# Fitting a helical minibinder to the sheet and loop of a DUF222 protein

The site posed a mixed chemical problem. On its strands, aromatic rings lay among small polar side chains and acidic groups, while a neighbouring loop of glycine, proline and aliphatic residues offered nonpolar surface alongside backbone hydrogen-bonding groups. A binder had to cover the greasy parts without stranding the polar ones. The target was a DUF222 domain-containing protein from Actinomycetota, possibly a single domain of it, and the binder was an 85-residue helical miniprotein.

Target sequence: MTLAADRELGTREFAMEDISTGVHASGFGQVGDGRSFSFHIERQQLVIEVYRPRLSGPVPVEDDVVAMATRKLTDIDLSDERSLSATVRDAVADAQRVSRATR

Starting binder: SEKELKEMYKEVLSLNSRYKKVRKEGDEDEEETLKELISLLKQMRKIRKKAIKEFSGGSKEMVQLKFGKHRTEKELKRLEKKLNQ

Backbone model:
Amino acid sequence: MTLAADRELGTREFAMEDISTGVHASGFGQVGDGRSFSFHIERQQLVIEVYRPRLSGPVPVEDDVVAMATRKLTDIDLSDERSLSATVRDAVADAQRVSRATR
Amino acid sequence: SEKELKEMYKEVLSLNSRYKKVRKEGDEDEEETLKELISLLKQMRKIRKKAIKEFSGGSKEMVQLKFGKHRTEKELKRLEKKLNQ
Repeated sequence: MTLAADRELGTREFAMEDISTGVHASGFGQVGDGRSFSFHIERQQLVIEVYRPRLSGPVPVEDDVVAMATRKLTDIDLSDERSLSATVRDAVADAQRVSRATR
Repeated sequence: SEKELKEMYKEVLSLNSRYKKVRKEGDEDEEETLKELISLLKQMRKIRKKAIKEFSGGSKEMVQLKFGKHRTEKELKRLEKKLNQ
């Protein structure tokens, strides 16, 4: 049974839609307020990008990024999906806003 | 190779840019516009499927190629239904 208010009209909670663990940890999901996010590992850091709501195309581009966060890998158990998800959730909540012109 | 993945990613970005332009400037009720939007989404999906099949890892390029999977399928379903009305 699907809760219609949660699915269609209500505030969505943070949701991980795709997650890969390990040395190449990456994924994407929903923030819960209409924005989406992705993460990947770059230069020994977990890099999180938060995208504006209502992307106009299927692939996010640099102009769509509204906030970013990073996390040091030494603080993360990359092999544990729940630990990685919790780290990403916290990082999304702490993400620093980026000023960009809308295209 | 990493070079090959980056070339596929650039191709998808080019298609994504064309998709956004057609959607912004076109009339979605016009059959020619619908066909072009559908064609562009299918081309991006084809490249994404090939990249996921041939490459592994969690690079920015791979993550962003995978990001649009559900969005692409949902949008194709909507547009194809509209074309067949």

All structures and binding effects described here were inferred by computation, and none was observed experimentally.

In the starting model, the binder's first and second helices met the target loop from Ser56 to Val59, and its third helix lay across the strands. Each trial was built on the best design so far, called the template, and compared with it. Target residues are marked as such, and all others belong to the binder.

## Trial 1: Lys60 to Glu and Lys66 to Glu

With Lys60 and Lys66 both changed to Glu, the target was predicted to find the binder a far looser partner. Lys60, on the third helix, had rested against target His40 and formed a salt bridge with target Glu49. Glu60 kept the histidine contact but brought a negative charge close to target Glu42 and Glu49. Position 66 only grazed target Phe28 in either form, so repulsion at position 60 was the likelier cause, though it was not tested alone.

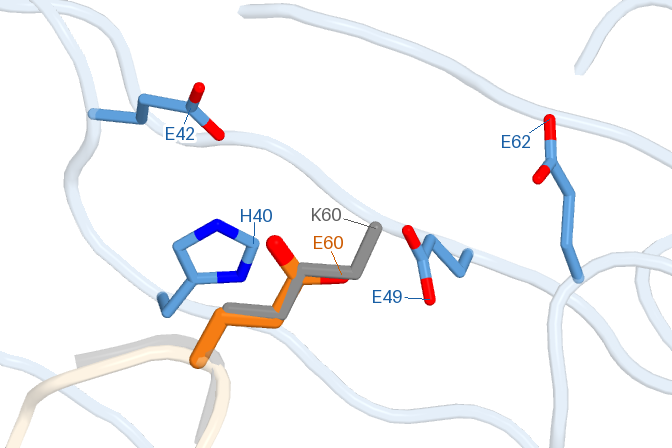
Lys60 to Glu near target His40, Glu42, Glu49 and Glu62, with the old side chain gray, the new one orange and target residues blue. The close-ups each come from a single predicted structure, whose polar contacts are dashed; the discussion ignores those that don't recur across predictions.

## Trial 2: Met44 to Phe and Val63 to Ile

The variant with Met44 to Phe and Val63 to Ile probably bound less strongly, according to the model. Phe44, on the second helix, still lay against target Pro58, and Ile63 extended the valine's contact from target Ser26 to Gly27. Elsewhere, Phe67 lost touch with target Leu55, and Arg23 lost its hydrogen bond to the backbone of target Ser56. The added bulk may have disturbed the fit, but neither substitution could be singled out.

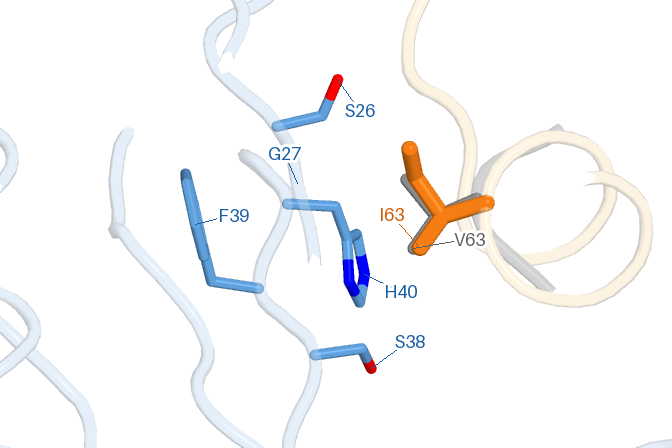
Val63 to Ile beside target Ser26, Gly27, Ser38, Phe39 and His40.

## Trial 3: Phe67 to Leu

The Phe67 to Leu variant was predicted to be a weaker binder than the template. From the third helix, the phenyl ring had reached target Phe28, Ser36, Tyr51, Leu55 and Pro60, spanning strands and loop. Leucine kept the aromatic neighbours and the proline but no longer reached target Ser36 or Leu55. Being hydrophobic was apparently not enough, and the patch seemed to need the breadth of a ring.

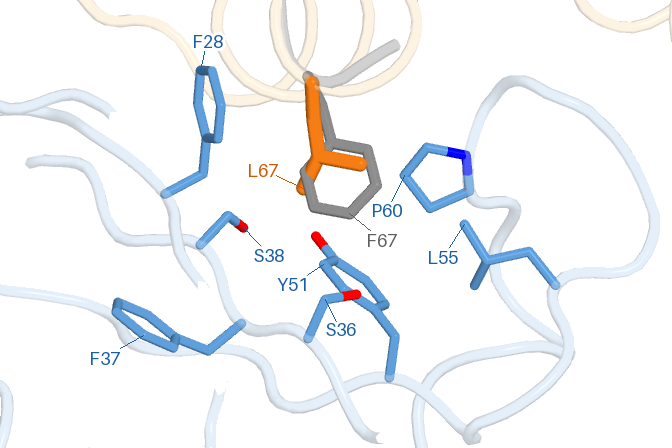
Phe67 to Leu among target Phe28, Ser36, Tyr51, Leu55 and Pro60.

## Trial 4: Lys20 to Ala and Arg23 to Lys

For Lys20 to Ala with Arg23 to Lys, computed binding was essentially unaltered. On the first helix, Ala20 still touched target Ser56 but fell short of target Gly57. Lys23 gave up the arginine's hydrogen bond to the backbone of target Ser56 and found no lasting partner. These contacts appeared to be worth little, as often happens when flexible polar side chains compete with water.

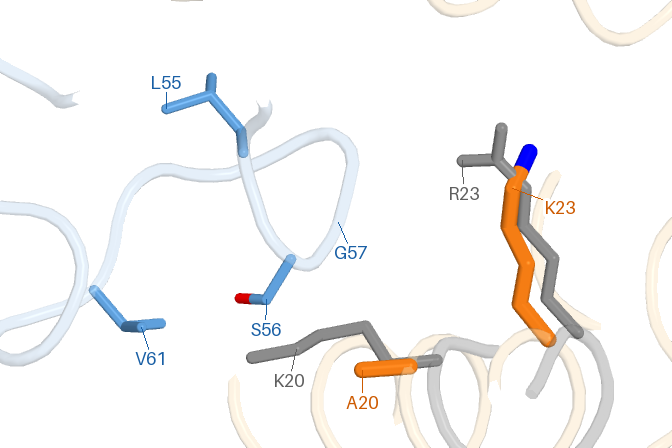
Lys20 to Ala and Arg23 to Lys beside target Leu55, Ser56, Gly57 and Val61.

## Trial 5: Tyr19 to Glu and Leu41 to Tyr

Engineering in Tyr19 to Glu and Leu41 to Tyr gave a much looser partner in the prediction. Tyr19 had covered target Gly57 and Pro58, whereas Glu19 touched only the proline, which position 41 contacted both before and after. His70 gained a hydrogen bond to target Glu17, but Asn16 and Gln64 stopped packing against the target loop. Replacing an aromatic face with a carboxylate beside proline was plausibly costly, although the larger Tyr41 could have contributed.

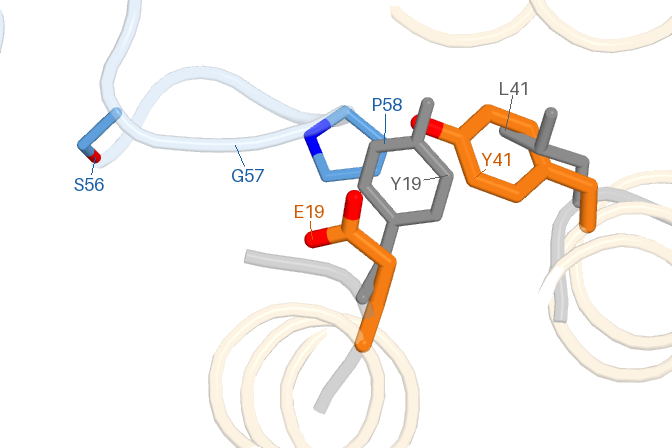
Tyr19 to Glu and Leu41 to Tyr around target Ser56, Gly57 and Pro58.

## Trial 6: Gly58 to Asn

The Gly58 to Asn variant was expected to bind far less strongly. Gly58, in the loop before the third helix, had only brushed the target. Asn58 made hydrogen bonds to target Ser26 and the backbone of target His24, while Val63 lost its contact with that serine. The new bonds did not explain the outcome. Perhaps a side chain crowded the approach, or the loop needed glycine's backbone freedom.

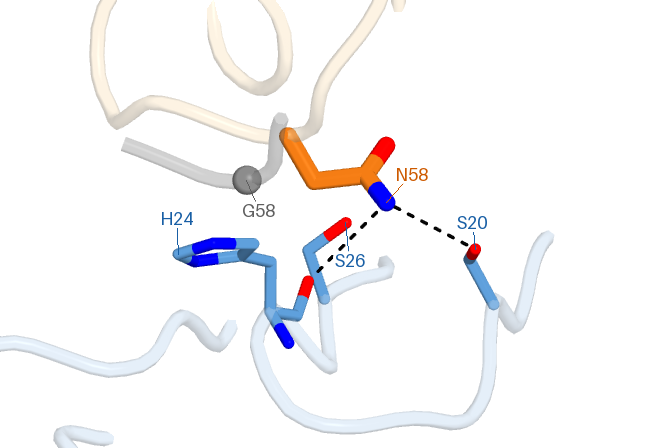
Gly58 to Asn near target Ser20, His24 and Ser26.

## Trial 7: Gly58 to His and Gln64 to Tyr

The variant combining Gly58 to His with Gln64 to Tyr was modelled as a weaker binder than the template. His58 leaned on target His24, and Val63 again parted from target Ser26. On the third helix, Gln64 had hydrogen bonded to target Glu49 and Tyr51. Tyr64 kept the bond to the glutamate and packed against it, while the Lys60 salt bridge to that same residue disappeared. Either the lost glycine or the lost ion pair could have mattered.

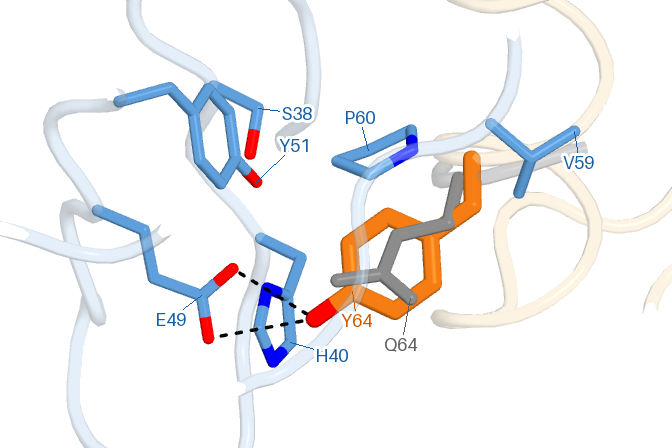
Gln64 to Tyr near target His40, Glu49, Tyr51 and Pro60.

## Trial 8: Lys53 to Ser and Gln64 to Leu

Lys53 to Ser together with Gln64 to Leu yielded tighter computed binding, and this design became the template. Position 53, on the second helix, had no sustained target contact in either form. Leu64 surrendered the hydrogen bonds to target Glu49 and Tyr51 but stayed against target Pro60. An amide must shed water to bind, so a compact nonpolar group may have suited the proline's surroundings better. An indirect contribution from Ser53 could not be excluded.

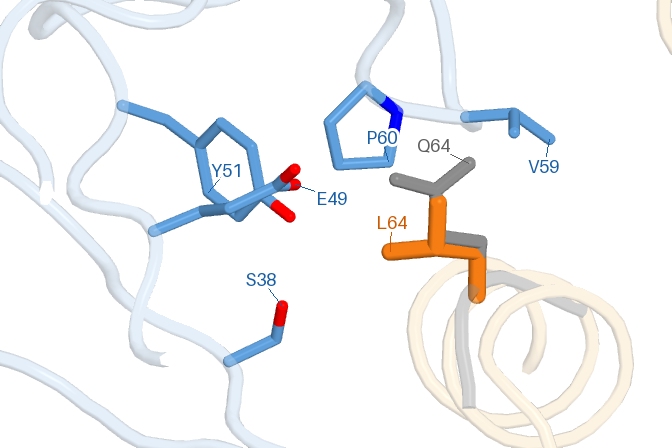
Gln64 to Leu near target Glu49, Tyr51, Val59 and Pro60.

## Trial 9: Gly58 to Met

With Gly58 changed to Met, the target was expected to hold the binder more loosely. Methionine settled against target His24 and Ser26, which glycine had hardly touched, and Val63 once more lost target Ser26. Amide, aromatic and flexible nonpolar replacements had now all accompanied that loss and a poorer prediction, suggesting that the difficulty lay in having a side chain here at all.

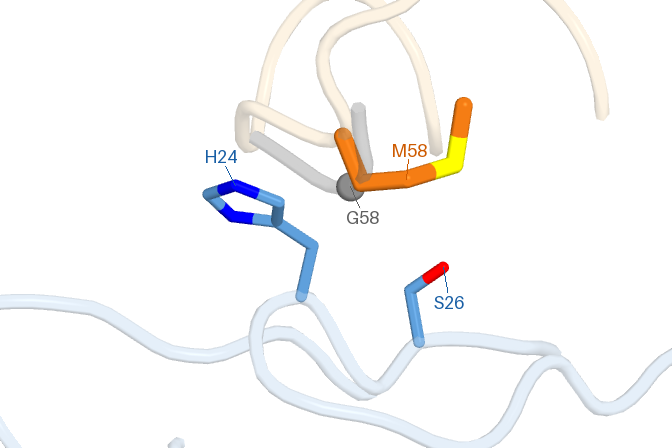
Gly58 to Met beside target His24 and Ser26.

## Trial 10: Tyr19 to His and Gly68 to Arg

The variant with Tyr19 to His and Gly68 to Arg probably bound much less strongly, and the prediction could not place it reliably on the target. In the template, Tyr19 covered target Gly57 and Pro58, and Gly68, on the third helix, skimmed the same proline. A long, charged arginine might have obstructed the loop, or histidine might have covered it poorly. Without a trustworthy structure, both explanations remained conjecture.

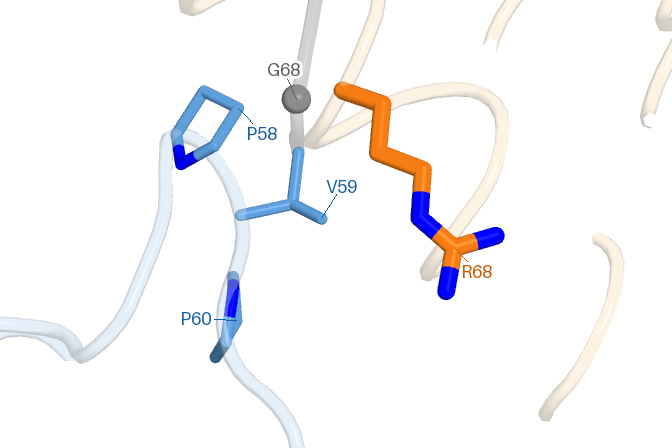
Gly68 to Arg near target Pro58, Val59 and Pro60.

## Trial 11: Arg48 to Ser

The Arg48 to Ser variant was predicted to be a stronger binder than the template, and replaced it. Arg48, on the second helix, had just grazed target Val59, and serine made no persistent contact. Elsewhere, Arg23 gained a hydrogen bond to the backbone of target Met1 and packed against target Leu3, and Lys60 added a salt bridge to target Glu62, though Phe67 lost target Leu55. Removing a bulky, charged group beside valine may have let the partners settle differently.

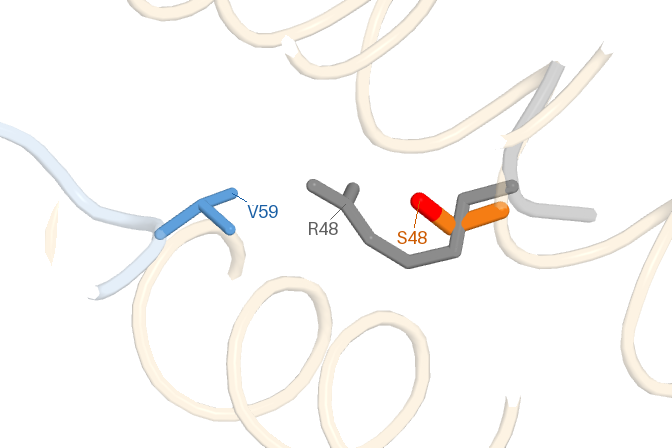
Arg48 to Ser beside target Val59.

## Trial 12: Arg23 to Thr and Glu75 to Tyr

Computed binding for Arg23 to Thr with Glu75 to Tyr was about the same as the template's. Thr23 was too short to keep the arginine's contacts with target Met1 and Leu3, and scarcely reached target Ser56. Position 75, on the third helix, left target Leu3 and Ala4 for Gly57 and Pro58, and Arg71 lost its salt bridge to target Asp6. Either the contacts with the target's N-terminal segment were worth little, or the new aromatic packing offset their loss.

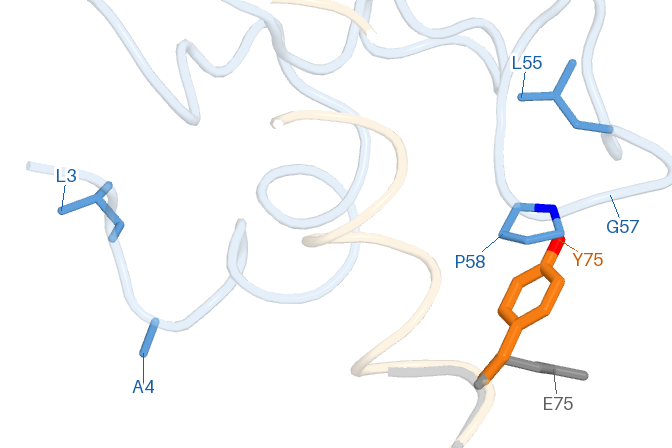
Glu75 to Tyr near target Leu3, Ala4, Leu55, Gly57 and Pro58.

## Trial 13: Glu28 to Met and Val63 to Leu

Introducing Glu28 to Met and Val63 to Leu left the binder a largely unchanged partner in the prediction. Glu28, in a binder loop, had touched target Met1, and methionine did not maintain that contact. Val63 had rested on target Ser26 and Gly27, whereas Leu63 kept the glycine and reached across to target Ser38, Phe39 and His40. A gain at one position could have masked a loss at the other.

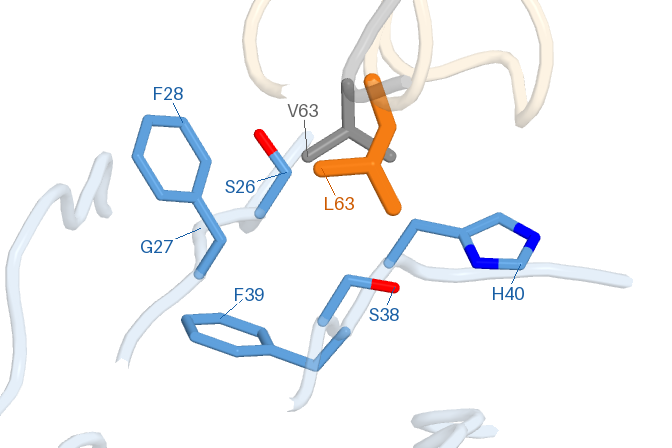
Val63 to Leu over target Ser26, Gly27, Ser38, Phe39 and His40.

## Trial 14: Val63 to Leu

On its own, Val63 to Leu probably bound about as strongly as the template, by the model's estimate. Leucine again exchanged target Ser26 for Ser38, Phe39 and His40 while keeping target Gly27. The wider footprint brought no clear predicted benefit, perhaps because this surface was partly polar. The result also implied that the Glu28 substitution had mattered little in the previous trial.

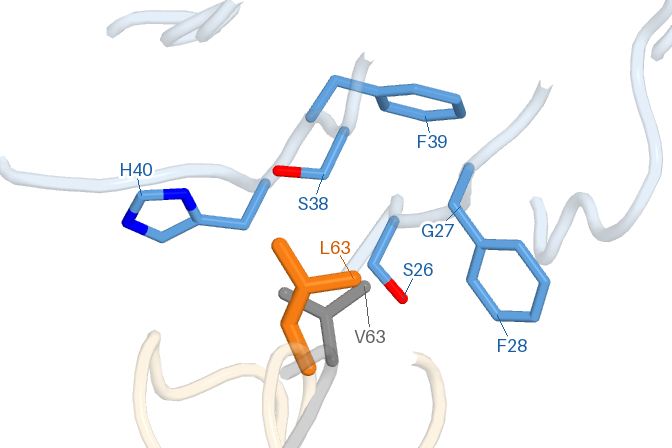
Val63 to Leu, made alone, near target Ser26, Gly27, Ser38, Phe39 and His40.

## Trial 15: Met44 to Ile and His70 to Tyr

The variant with Met44 to Ile and His70 to Tyr was little different from the template in predicted binding. Ile44 made only glancing contact with target Pro58 and Val59, where methionine had rested on the proline. On the third helix, Tyr70 kept the histidine's contact with target Phe28 and added a hydrogen bond to target Glu17. The effects may have cancelled, or both may have been small.

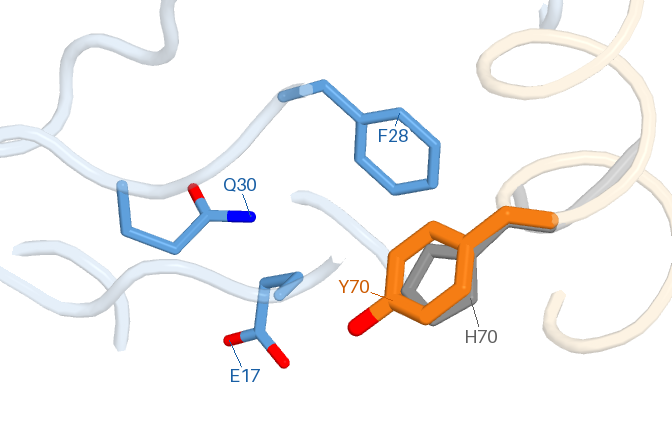
His70 to Tyr near target Glu17, Phe28 and Gln30.

## Trial 16: Asn16 to Gln

For Asn16 to Gln, the computation showed essentially unaltered binding. The longer amide preserved the hydrogen bond from the first helix to the backbone of target Val59 and spread onto target Gly57 and Pro58. Tyr19 and Lys20 meanwhile lost contact with that glycine, so coverage of the loop seemed mostly to have been redistributed.

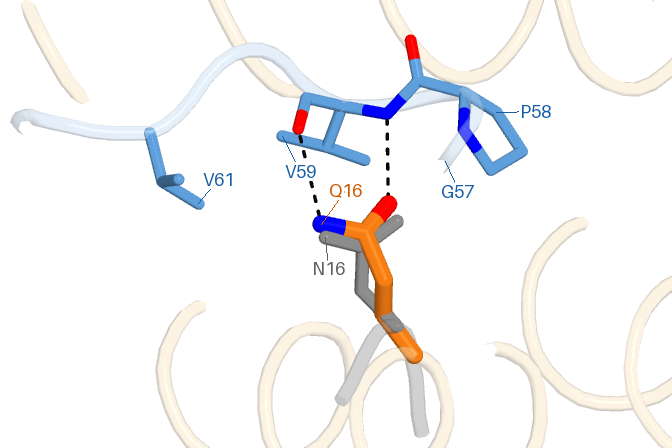
Asn16 to Gln beside target Gly57, Pro58, Val59 and Val61.

## Trial 17: Lys20 to Ala

With Lys20 changed to Ala, the target was expected to hold the binder about as tightly as before. Alanine retained target Ser56 but lost target Gly57, which Asn16 now touched, and Arg23 gained a hydrogen bond to the backbone of target Leu55. In agreement with trial 4, neither the length nor the charge of this lysine seemed necessary.

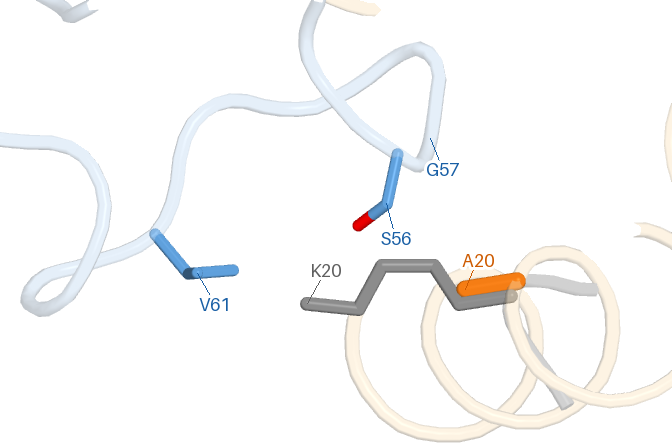
Lys20 to Ala near target Ser56, Gly57 and Val61.

## Trial 18: Lys20 to Gln and Glu28 to Lys

The variant with Lys20 to Gln and Glu28 to Lys was predicted to bind roughly as strongly as the template. Gln20 lost target Gly57 but formed a hydrogen bond to target Ser56, perhaps merely replacing one to water. Lys28 touched target Met1 as glutamate had, suggesting that this contact was indifferent to charge.

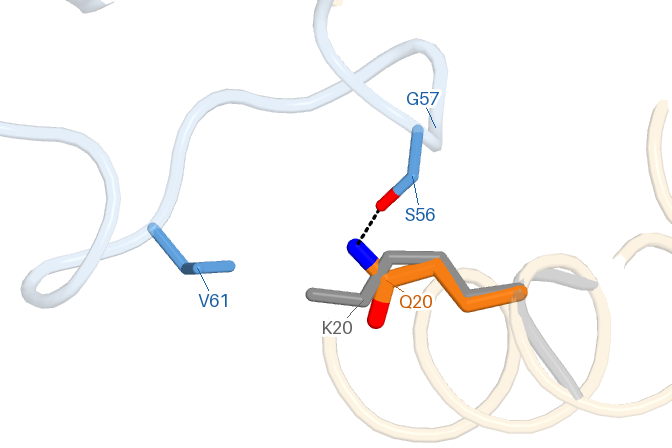
Lys20 to Gln near target Ser56, Gly57 and Val61.

## Trial 19: Lys20 to Tyr and His70 to Val

The variant carrying Lys20 to Tyr and His70 to Val was comparable to the template in modelled binding. Tyr20 touched target Ser56 but not Gly57, and Val70 kept the contact with target Phe28. Leu13 and Asn16 gained packing on the target loop, while Arg23 and Arg71 lost hydrogen bonds to the backbones of target Met1 and Gly57, respectively. Both substituted positions appeared tolerant of quite different shapes.

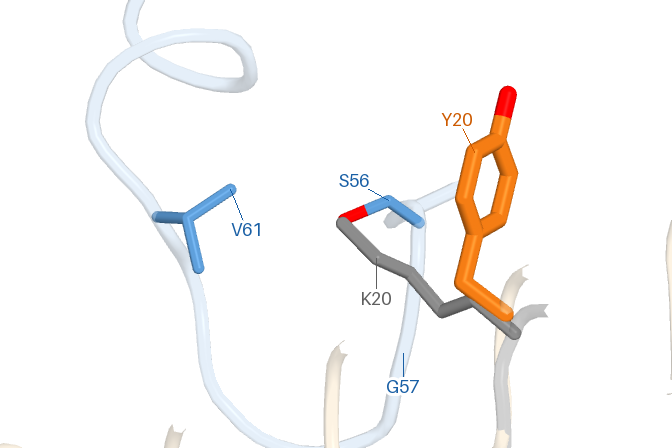
Lys20 to Tyr near target Ser56, Gly57 and Val61.

## The final design and what the target wants

The best design overall came from trial 11 and carried Arg48 to Ser, Lys53 to Ser and Gln64 to Leu. It had a confidently modelled interface and was predicted to bind far better than the starting design.

Final binder: SEKELKEMYKEVLSLNSRYKKVRKEGDEDEEETLKELISLLKQMRKISKKAISEFSGGSKEMVLLKFGKHRTEKELKRLEKKLNQ

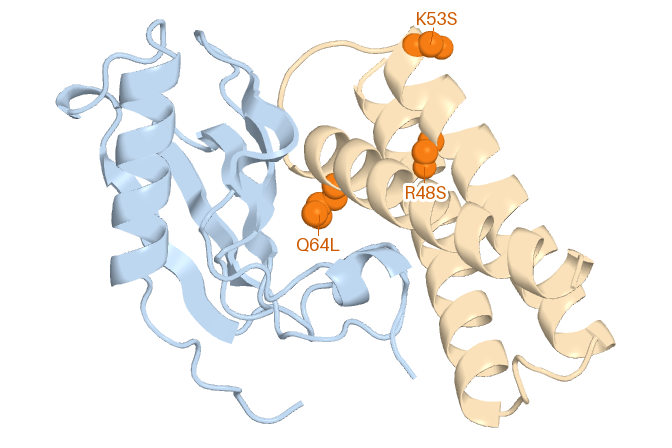
The whole final complex, with the target pale blue, the binder pale orange and the side chains that differ from the start shown as orange spheres.

The predictions favored a broad aromatic ring at position 67, against target Phe28, Tyr51 and Pro60, and a positive charge at position 60, facing target Glu49 and Glu62. Along the target loop they supported keeping Tyr19 over Gly57 and Pro58, and either amide at position 16 for the backbone of Val59. Arg71 also hydrogen bonded to that loop's backbone but was never substituted. The evidence for Lys60 and Tyr19 came only from paired substitutions.

The models also favored leaving room, with glycine at position 58, serine over arginine at 48 and, less certainly, glycine at 68. Leucine was favored at 64, with the caveat that it arrived alongside Ser53 and was not a steady contact in the final model. Position 63 accepted valine or leucine, and positions 20, 23, 28 and 70 tolerated varied chemistry.

The predictions argued against placing a carboxylate near the target's glutamates, shrinking the aromatic side chains, or filling the space at the glycines. An extra hydrogen bond was not, in itself, a reason to expect tighter binding.